# Substitutions in a minibinder against UreE

The target was the urease accessory protein UreE from Cyanobacteriota, possibly a single domain of it.

Target sequence: MQQSGAVTLVERLAPSDQRPLPLLQLPLDADQRTSLRGHRRSACGRDLVLQLPRGAALQPGERLLSADGALQVQVVAAPEPVMEVRSADPLALLQAAYHLGNRHVAMELHADRLVLLHDSVLADLLERRGLQVVSRRAPFAPEAGAYAGPEHHSHSHGH

Starting binder: SAREAARRAARRNWAAALRLYRRLFAEGEPLDGIEAIRKILQEILQVSALTPEDRAEMRRELEEVEREIRELQQ

Predicted starting complex, target first:
């Protein structure tokens, strides 16, 4: 019987919580960052198991603490296939942002460009509308909440 | 200059975004996509080439549009 030596990660550390502990890198793409439980592998090949409390997606730079308190893991945004969307006509770009936003497509929103996950169907649609689409591999950090819309649980509790 | 060109581009993008923002509310469109446009307006306000005078004018323009929107939603 041979144990893998997997490390269980149980806590999300606040940015101000500095720990003088060994730190591993955990590369995760945007979709993987939405999953707070399951098997993962560090950049150096160490087996990890996420058992984090329910909550928002993990953010790049966020640190996680092991159950025995002896190890930290830092989430980093893994490069993934993305496409950058631009237009010489600002209205065309804005209309695309509006429609994609209504469809809850995850996007980075910039002053003069959009970044989406690579999707050949969306690329064709956007190109047919005259937008310029360039594919590349890059970290993807979509706007939190743009995908899900306004928070419904933000009402005051009165306590 | 490159700074002046960036400033002009930001002002052009602002005008387009603000006009679309107003129009979408007048047409009664869903709010989720309109929020994406509002976030782009905020990104444009952060363009470093803009002067303080530009930002003040742009903020007043946005406040006027949002006042109009509140009146339409009554």
């Amino acid at each position: 019987m041979q144990q893998s030596g997997a490390v269980t990660l149980v806590e999300r550390l606040a940015p101000s919580d500095q720990r003088p502990l060994p730190l591993l890198q955990l590369p995760l793409d945007a979709d993987q960052r939405t999953s707070l439980r399951g098997h993962r592998r560090s950049a150096c090949g160490r087996d990890l198991v996420l058992q984090l409390p329910r909550g928002a997606a993990l953010q790049p730079g966020e640190r996680l603490l092991s159950a025995d308190g002896a190890l930290q893991v830092q989430v980093v945004a893994a490069p993934e296939p993305v496409m950058e969307v631009r237009s010489a006509d600002p209205l065309a770009l804005l209309q695309a942002a509006y429609h994609l936003g209504n469809r809850h497509v995850a996007m980075e929103l910039h002053a003069d460009r959009l970044v989406l996950l690579h999707d050949s169907v969306l690329a064709d649609l956007l190109e047919r509308r005259g937008l310029q689409v360039v594919s590349r591999r890059a970290p993807f950090a979509p706007e939190a909440g743009a995908y899900a819309g306004p928070e419904h649980h933000s009402h005051s509790h009165g306590h | 200059s490159a700074r002046e060109a960036a400033r002009r581009a930001a002002r052009r993008n602002w005008a387009a975004a603000l006009r679309l923002y107003r129009r979408l509310f007048a047409e009664g469109e869903p709010l989720d996509g309109i929020e994406a446009i509002r976030k782009i307006l905020q990104e444009i306000l952060q363009v470093s080439a803009l002067t303080p005078e530009d930002r003040a004018e742009m903020r007043r323009e946005l406040e006027e549009v949002e006042r109009e929107i509140r009146e339409l939603q009554q």

All structures and effects described here were computed, not measured by experiment.

## N13R

The binder's Asn13, in helix 1, only grazed the target's Pro90, Ala111 and Asp112. Variant N13R was predicted to be strongly affinity-lowering. It gave no reliable bound structure, which the loss of such faint contacts did not explain.

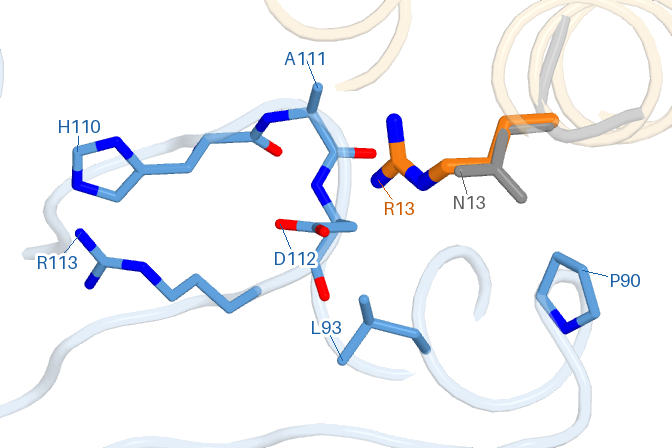
N13R overlaid on the template's pose near the target's Pro90, Ala111 and Asp112, with the old side chain gray, the new one orange and target residues blue. These views use one predicted model apiece and draw its polar contacts as dashes; the description keeps to bonds found in a majority of the models.

## N13R, E29A and A36T

Here N13R was joined by substitutions at the binder's loop residue Glu29, which hydrogen-bonded to the target's Tyr98, and at Ala36 in helix 2, which brushed the target's Ala97 and Leu109. Modelled binding dropped sharply. The binder could not be placed reliably; alanine cannot make the glutamate's hydrogen bond, but its share of the loss was unclear.

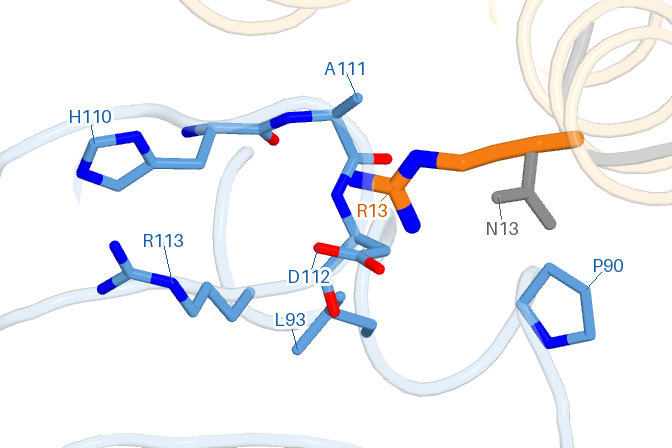
N13R overlaid on the template's pose, beside the target's Pro90 and Asp112.

## R12Y, L24N and G33L

The binder's Arg12 had no consistent partner, Leu24 lay against the target's Tyr98, and Gly33 made a backbone hydrogen bond to the target's Asn102. The model suggested that these substitutions greatly hindered recognition. No credible complex emerged. Polar asparagine may have suited the aromatic ring poorly, or leucine may have crowded the backbone contact.

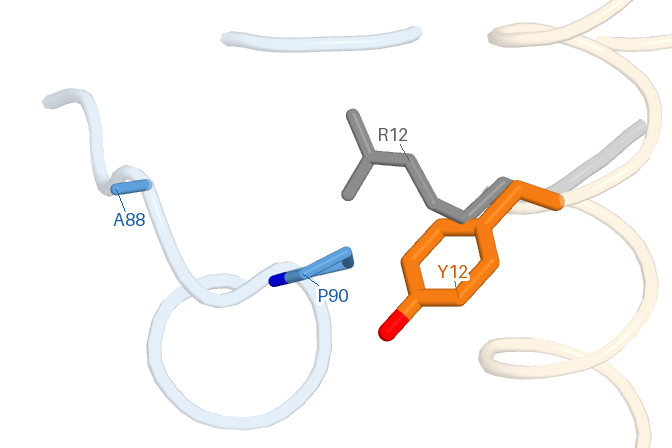
R12Y overlaid on the template's pose, near the target's Ala88 and Pro90.

## E35K

Glu35, in the binder's helix 2, had no lasting contact with the target. In the prediction, reversing its charge seemed to hurt binding badly. The binding mode became uncertain, for reasons the contacts did not reveal.

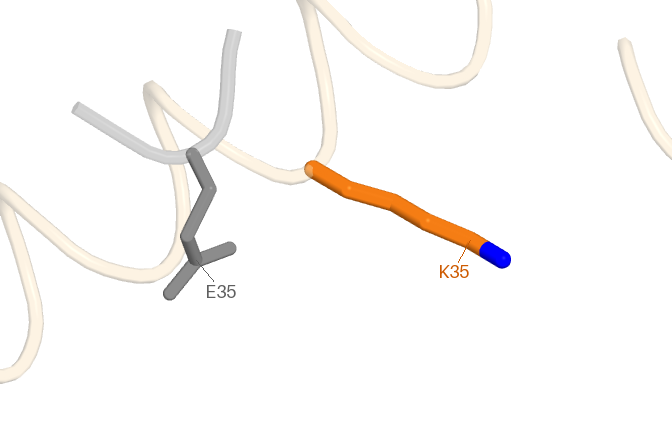
E35K overlaid on the template's pose, with no target residue close enough to draw.

## N13I

This substitution put a branched hydrocarbon at the binder's Asn13, on the fringe of the target's Pro90, Ala111 and Asp112. The variant was classed computationally as strongly affinity-lowering. It had no dependable pose from which to read a cause.

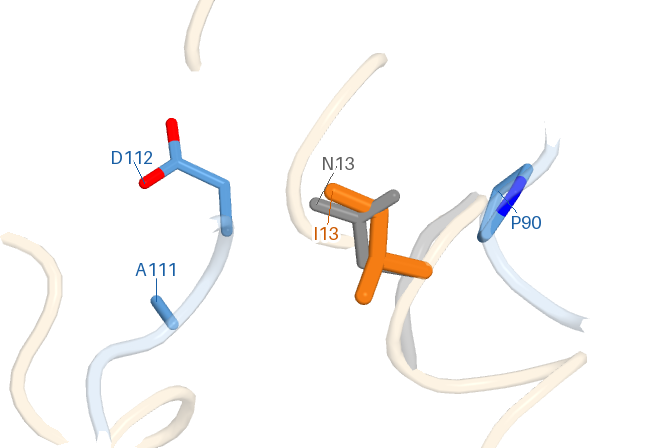
N13I overlaid on the template's pose, by the target's Pro90, Ala111 and Asp112.

## A6E, N13R and I44V

N13R was combined with changes at the binder's Ala6, which made no regular target contact, and Ile44, which rested on the target's Ala111. Binding fell steeply, per the model, and the pose was unresolved. Shorter valine might have loosened the packing, but N13R alone had fared similarly.

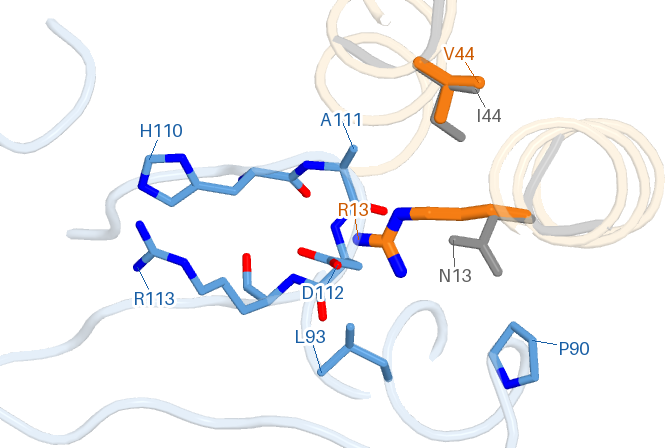
N13R and I44V overlaid on the template's pose, near the target's Pro90, Ala111 and Asp112.

## E29L

The binder's Glu29 both leaned on the target's Tyr98 and hydrogen-bonded to it. The model suggested that leucine here severely hindered recognition. No convincing complex formed, plausibly because a hydrocarbon side chain cannot accept a hydrogen bond.

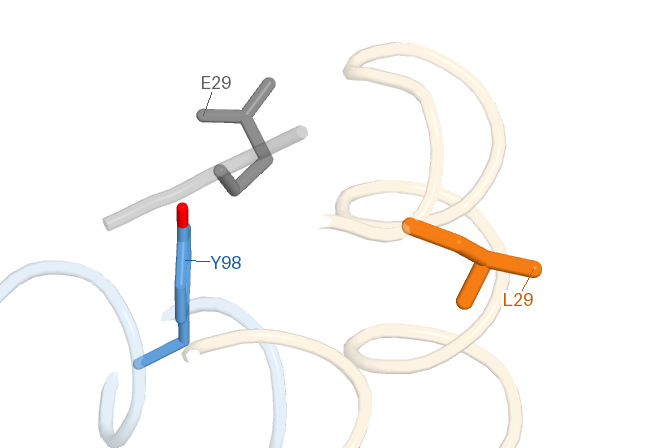
E29L overlaid on the template's pose, beside the target's Tyr98.

## E43D

Glu43, in the binder's helix 2, lay against the target's His110 and Ala111. Shortening it to aspartate appeared to hurt predicted binding considerably, and left the placement uncertain. Aspartate kept the negative charge with less reach and a poorer helix propensity, either of which could have mattered.

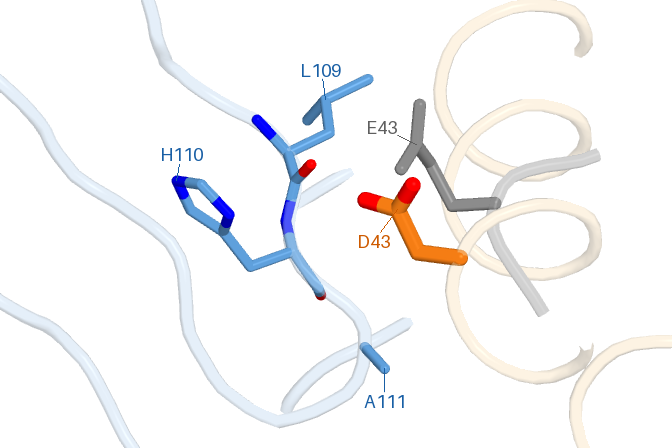
E43D with the target's Leu109, His110 and Ala111.

## N13R, E35K and A36T

The binder's Asn13 and Ala36 had only glancing target contacts, and Glu35 had none that persisted. This variant was predicted to be strongly affinity-enhancing, and it became the template.

Arg13 now packed against the target's Pro90 and Asp112, and Thr36 against its Ala97 and Leu109, while Lys35 still had no regular partner. The larger side chains probably filled out loose parts of the interface, with arginine's charge suiting the nearby aspartate. Yet N13R and E35K had each done badly alone, and A36T was never isolated, so the gain could be assigned only to the combination.

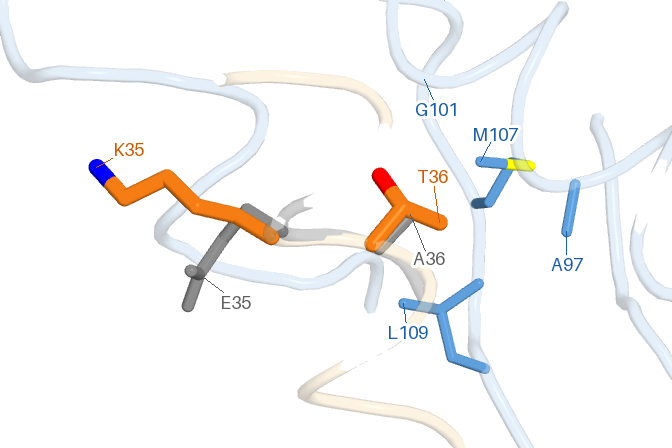
A36T and E35K, with the target's Ala97, Gly101, Met107 and Leu109.

## R13Y, E29L and I34M

In the new template, Arg13 lay on the target's Pro90 and Asp112, Glu29 hydrogen-bonded to its Tyr98, and Ile34 skimmed that same tyrosine. Modelled binding dropped steeply with these substitutions, and no trustworthy pose remained. E29L had been damaging alone in the starting binder and may have been sufficient here.

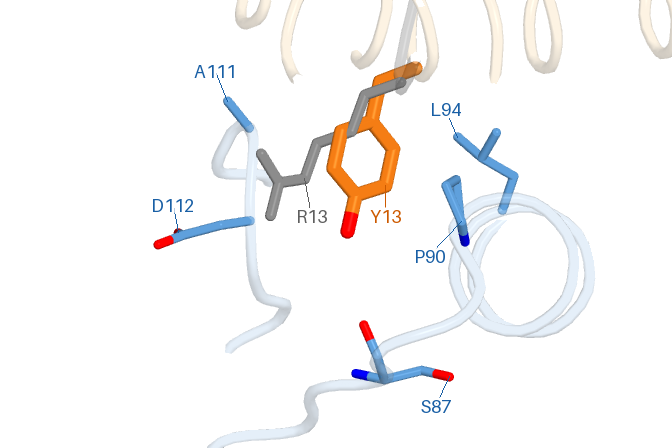
R13Y with the target's Pro90, Leu94, Ala111 and Asp112.

## L24I

The binder's Leu24, in helix 1, sat against the target's Tyr98. The model suggested that isoleucine left recognition about the same, and the template was unchanged. Ile24 still packed on the tyrosine, so an aliphatic side chain of equal size apparently served despite its different branching.

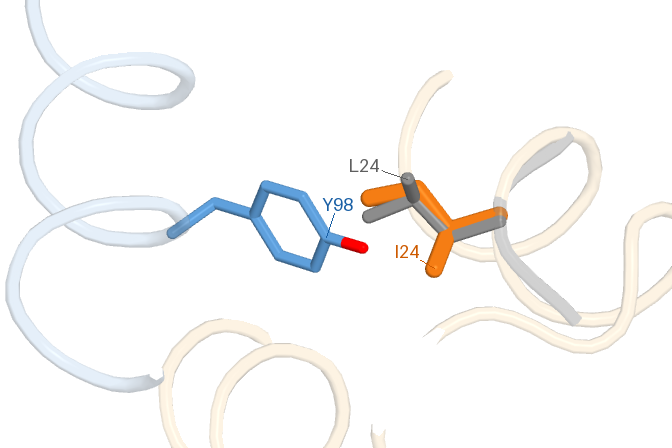
L24I beside the target's Tyr98.

## L20I, L24F and I34F

The binder's Leu20 contacted the target's Leu94 and Gln95, while Leu24 met Tyr98 and Ile34 lay at that ring's margin. Together the substitutions seemed very harmful to predicted binding. The complex was poorly defined. The added aromatic rings may have overfilled the space around Tyr98, although L20I could also have contributed.

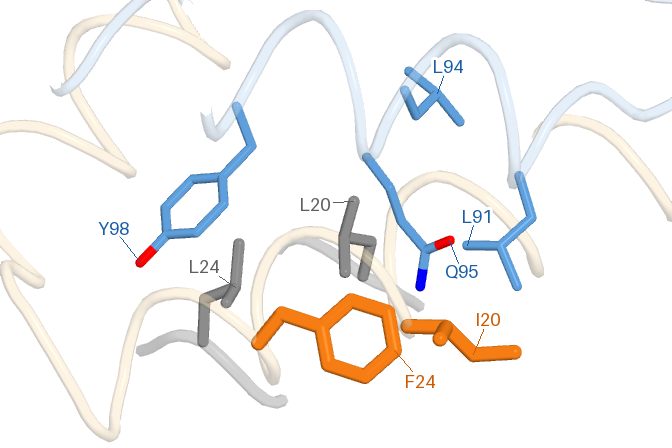
L20I and L24F overlaid on the template's pose, with the target's Leu91, Leu94, Gln95 and Tyr98.

## E29M

This substitution replaced the binder's Glu29, the hydrogen-bond partner of the target's Tyr98, with a similarly long, largely nonpolar residue. The variant was computed to be strongly affinity-lowering. Met29 packed against the tyrosine but made no hydrogen bond. Taken with E29L, this suggested that hydrophobic contact could not replace the polar interaction.

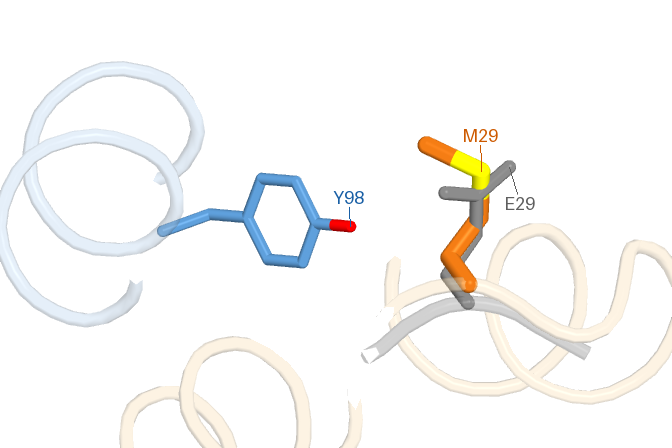
E29M beside the target's Tyr98.

## L24I, G33F and I37L

The binder's Leu24 touched the target's Tyr98, Gly33 bonded through its backbone to Asn102, and Ile37 lay across Leu94 and Tyr98. Binding fell sharply in the model, with no secure placement. Since L24I alone had been neutral, suspicion fell on the other substitutions, particularly a bulky ring where glycine had allowed a close approach.

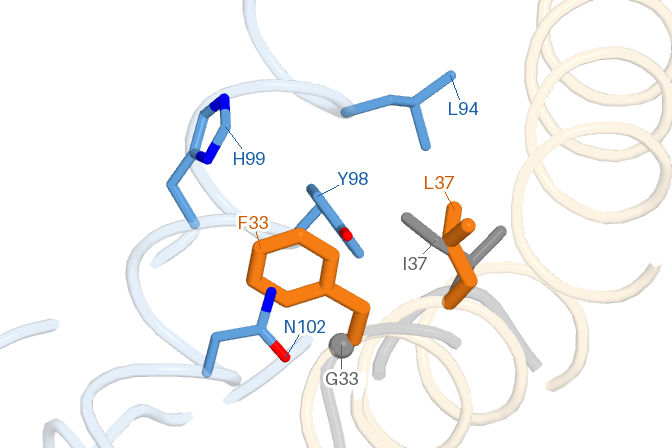
G33F and I37L overlaid on the template's pose, with the target's Leu94, Tyr98 and Asn102.

## L24G

This variant removed the side chain with which the binder's Leu24 met the target's Tyr98. The model suggested that recognition suffered greatly, and it found no reliable pose. Glycine presumably gave up the packing that leucine and isoleucine supplied, and may also have destabilized helix 1.

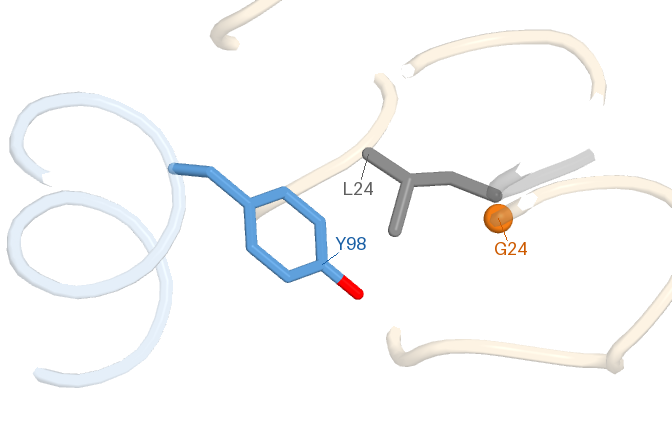
L24G beside the target's Tyr98.

## R13A, A17L and E29D

The binder's Arg13 rested on the target's Pro90 and Asp112, Ala17 on Leu94, and Glu29 reached Tyr98 with a hydrogen bond. The set appeared to weaken predicted binding severely, leaving the complex ill defined. Lost arginine packing, crowding at position 17 or an aspartate too short for the bond could each have been responsible.

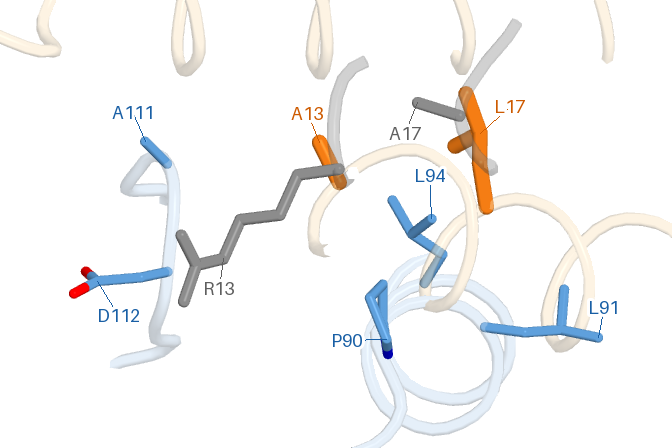
R13A and A17L with the target's Pro90, Leu94 and Asp112.

## E43K

In the template, the binder's Glu43 touched the target's His110 and sat near the like charge of its Glu143. Variant E43K was predicted to be affinity-enhancing and was carried forward.

Lys43 packed against the target's Leu109 and His110 and formed a salt bridge with Glu143. Turning repulsion into attraction was the likely benefit, something the earlier aspartate could not offer. The binder's Lys39 lost its contact with Glu143, but the balance was favorable.

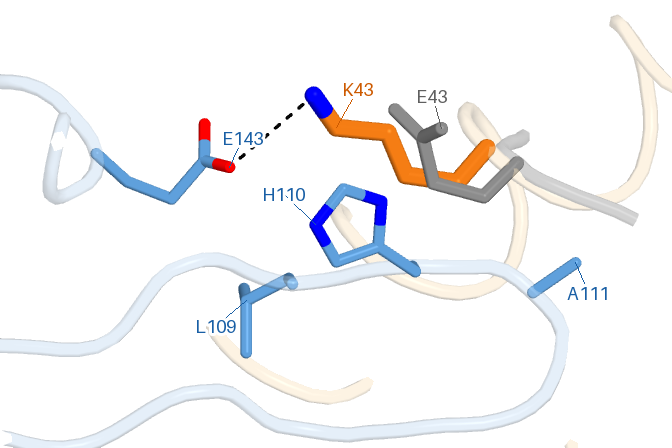
E43K with the target's Leu109, His110, Ala111 and Glu143.

## The final design

The best design carried N13R, E35K, A36T and E43K. It had a confidently modelled interface and was predicted to bind far better than the starting binder.

Final binder: SAREAARRAARRRWAAALRLYRRLFAEGEPLDGIKTIRKILQKILQVSALTPEDRAEMRRELEEVEREIRELQQ

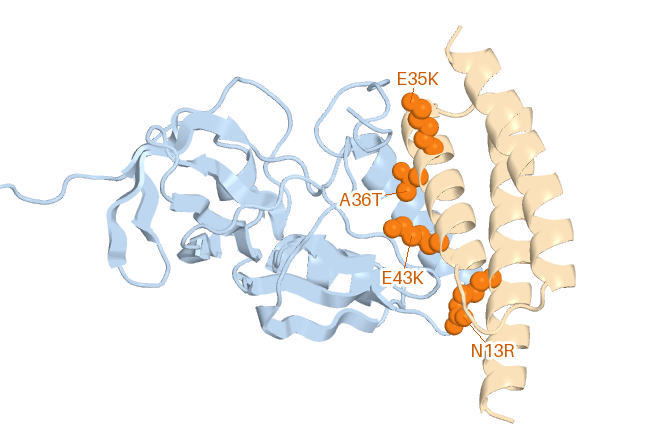
The whole final complex, with the target pale blue, the binder pale orange and the side chains changed from the start as orange spheres.

## What the predictions favored against UreE

The predictions favored nonpolar packing along the target's Leu91, Leu94 and Tyr98, supplied by binder Ala17, Leu20, Ile37 and either leucine or isoleucine at 24. Binder Thr36, Ile40 and Ile44 extended this surface over the target's Ala97, Leu109 and Ala111.

Polar contacts accompanied that core. Glutamate was preferred at binder position 29 for its hydrogen bond to the target's Tyr98, while binder Gly33 and Asp32 bonded to the target's Asn102 and His104, respectively. The target's acidic edge suited long, basic side chains: lysine at 43 opposite Glu143, and arginine at 13 by Asp112, though the latter helped only together with Lys35 and Thr36.

The models argued against nonpolar residues at 29, glycine at 24 and acidic residues at 43. Bulk at 17, 33 or 34 and an aromatic ring at 24 also looked unpromising, but those were tested only alongside other substitutions.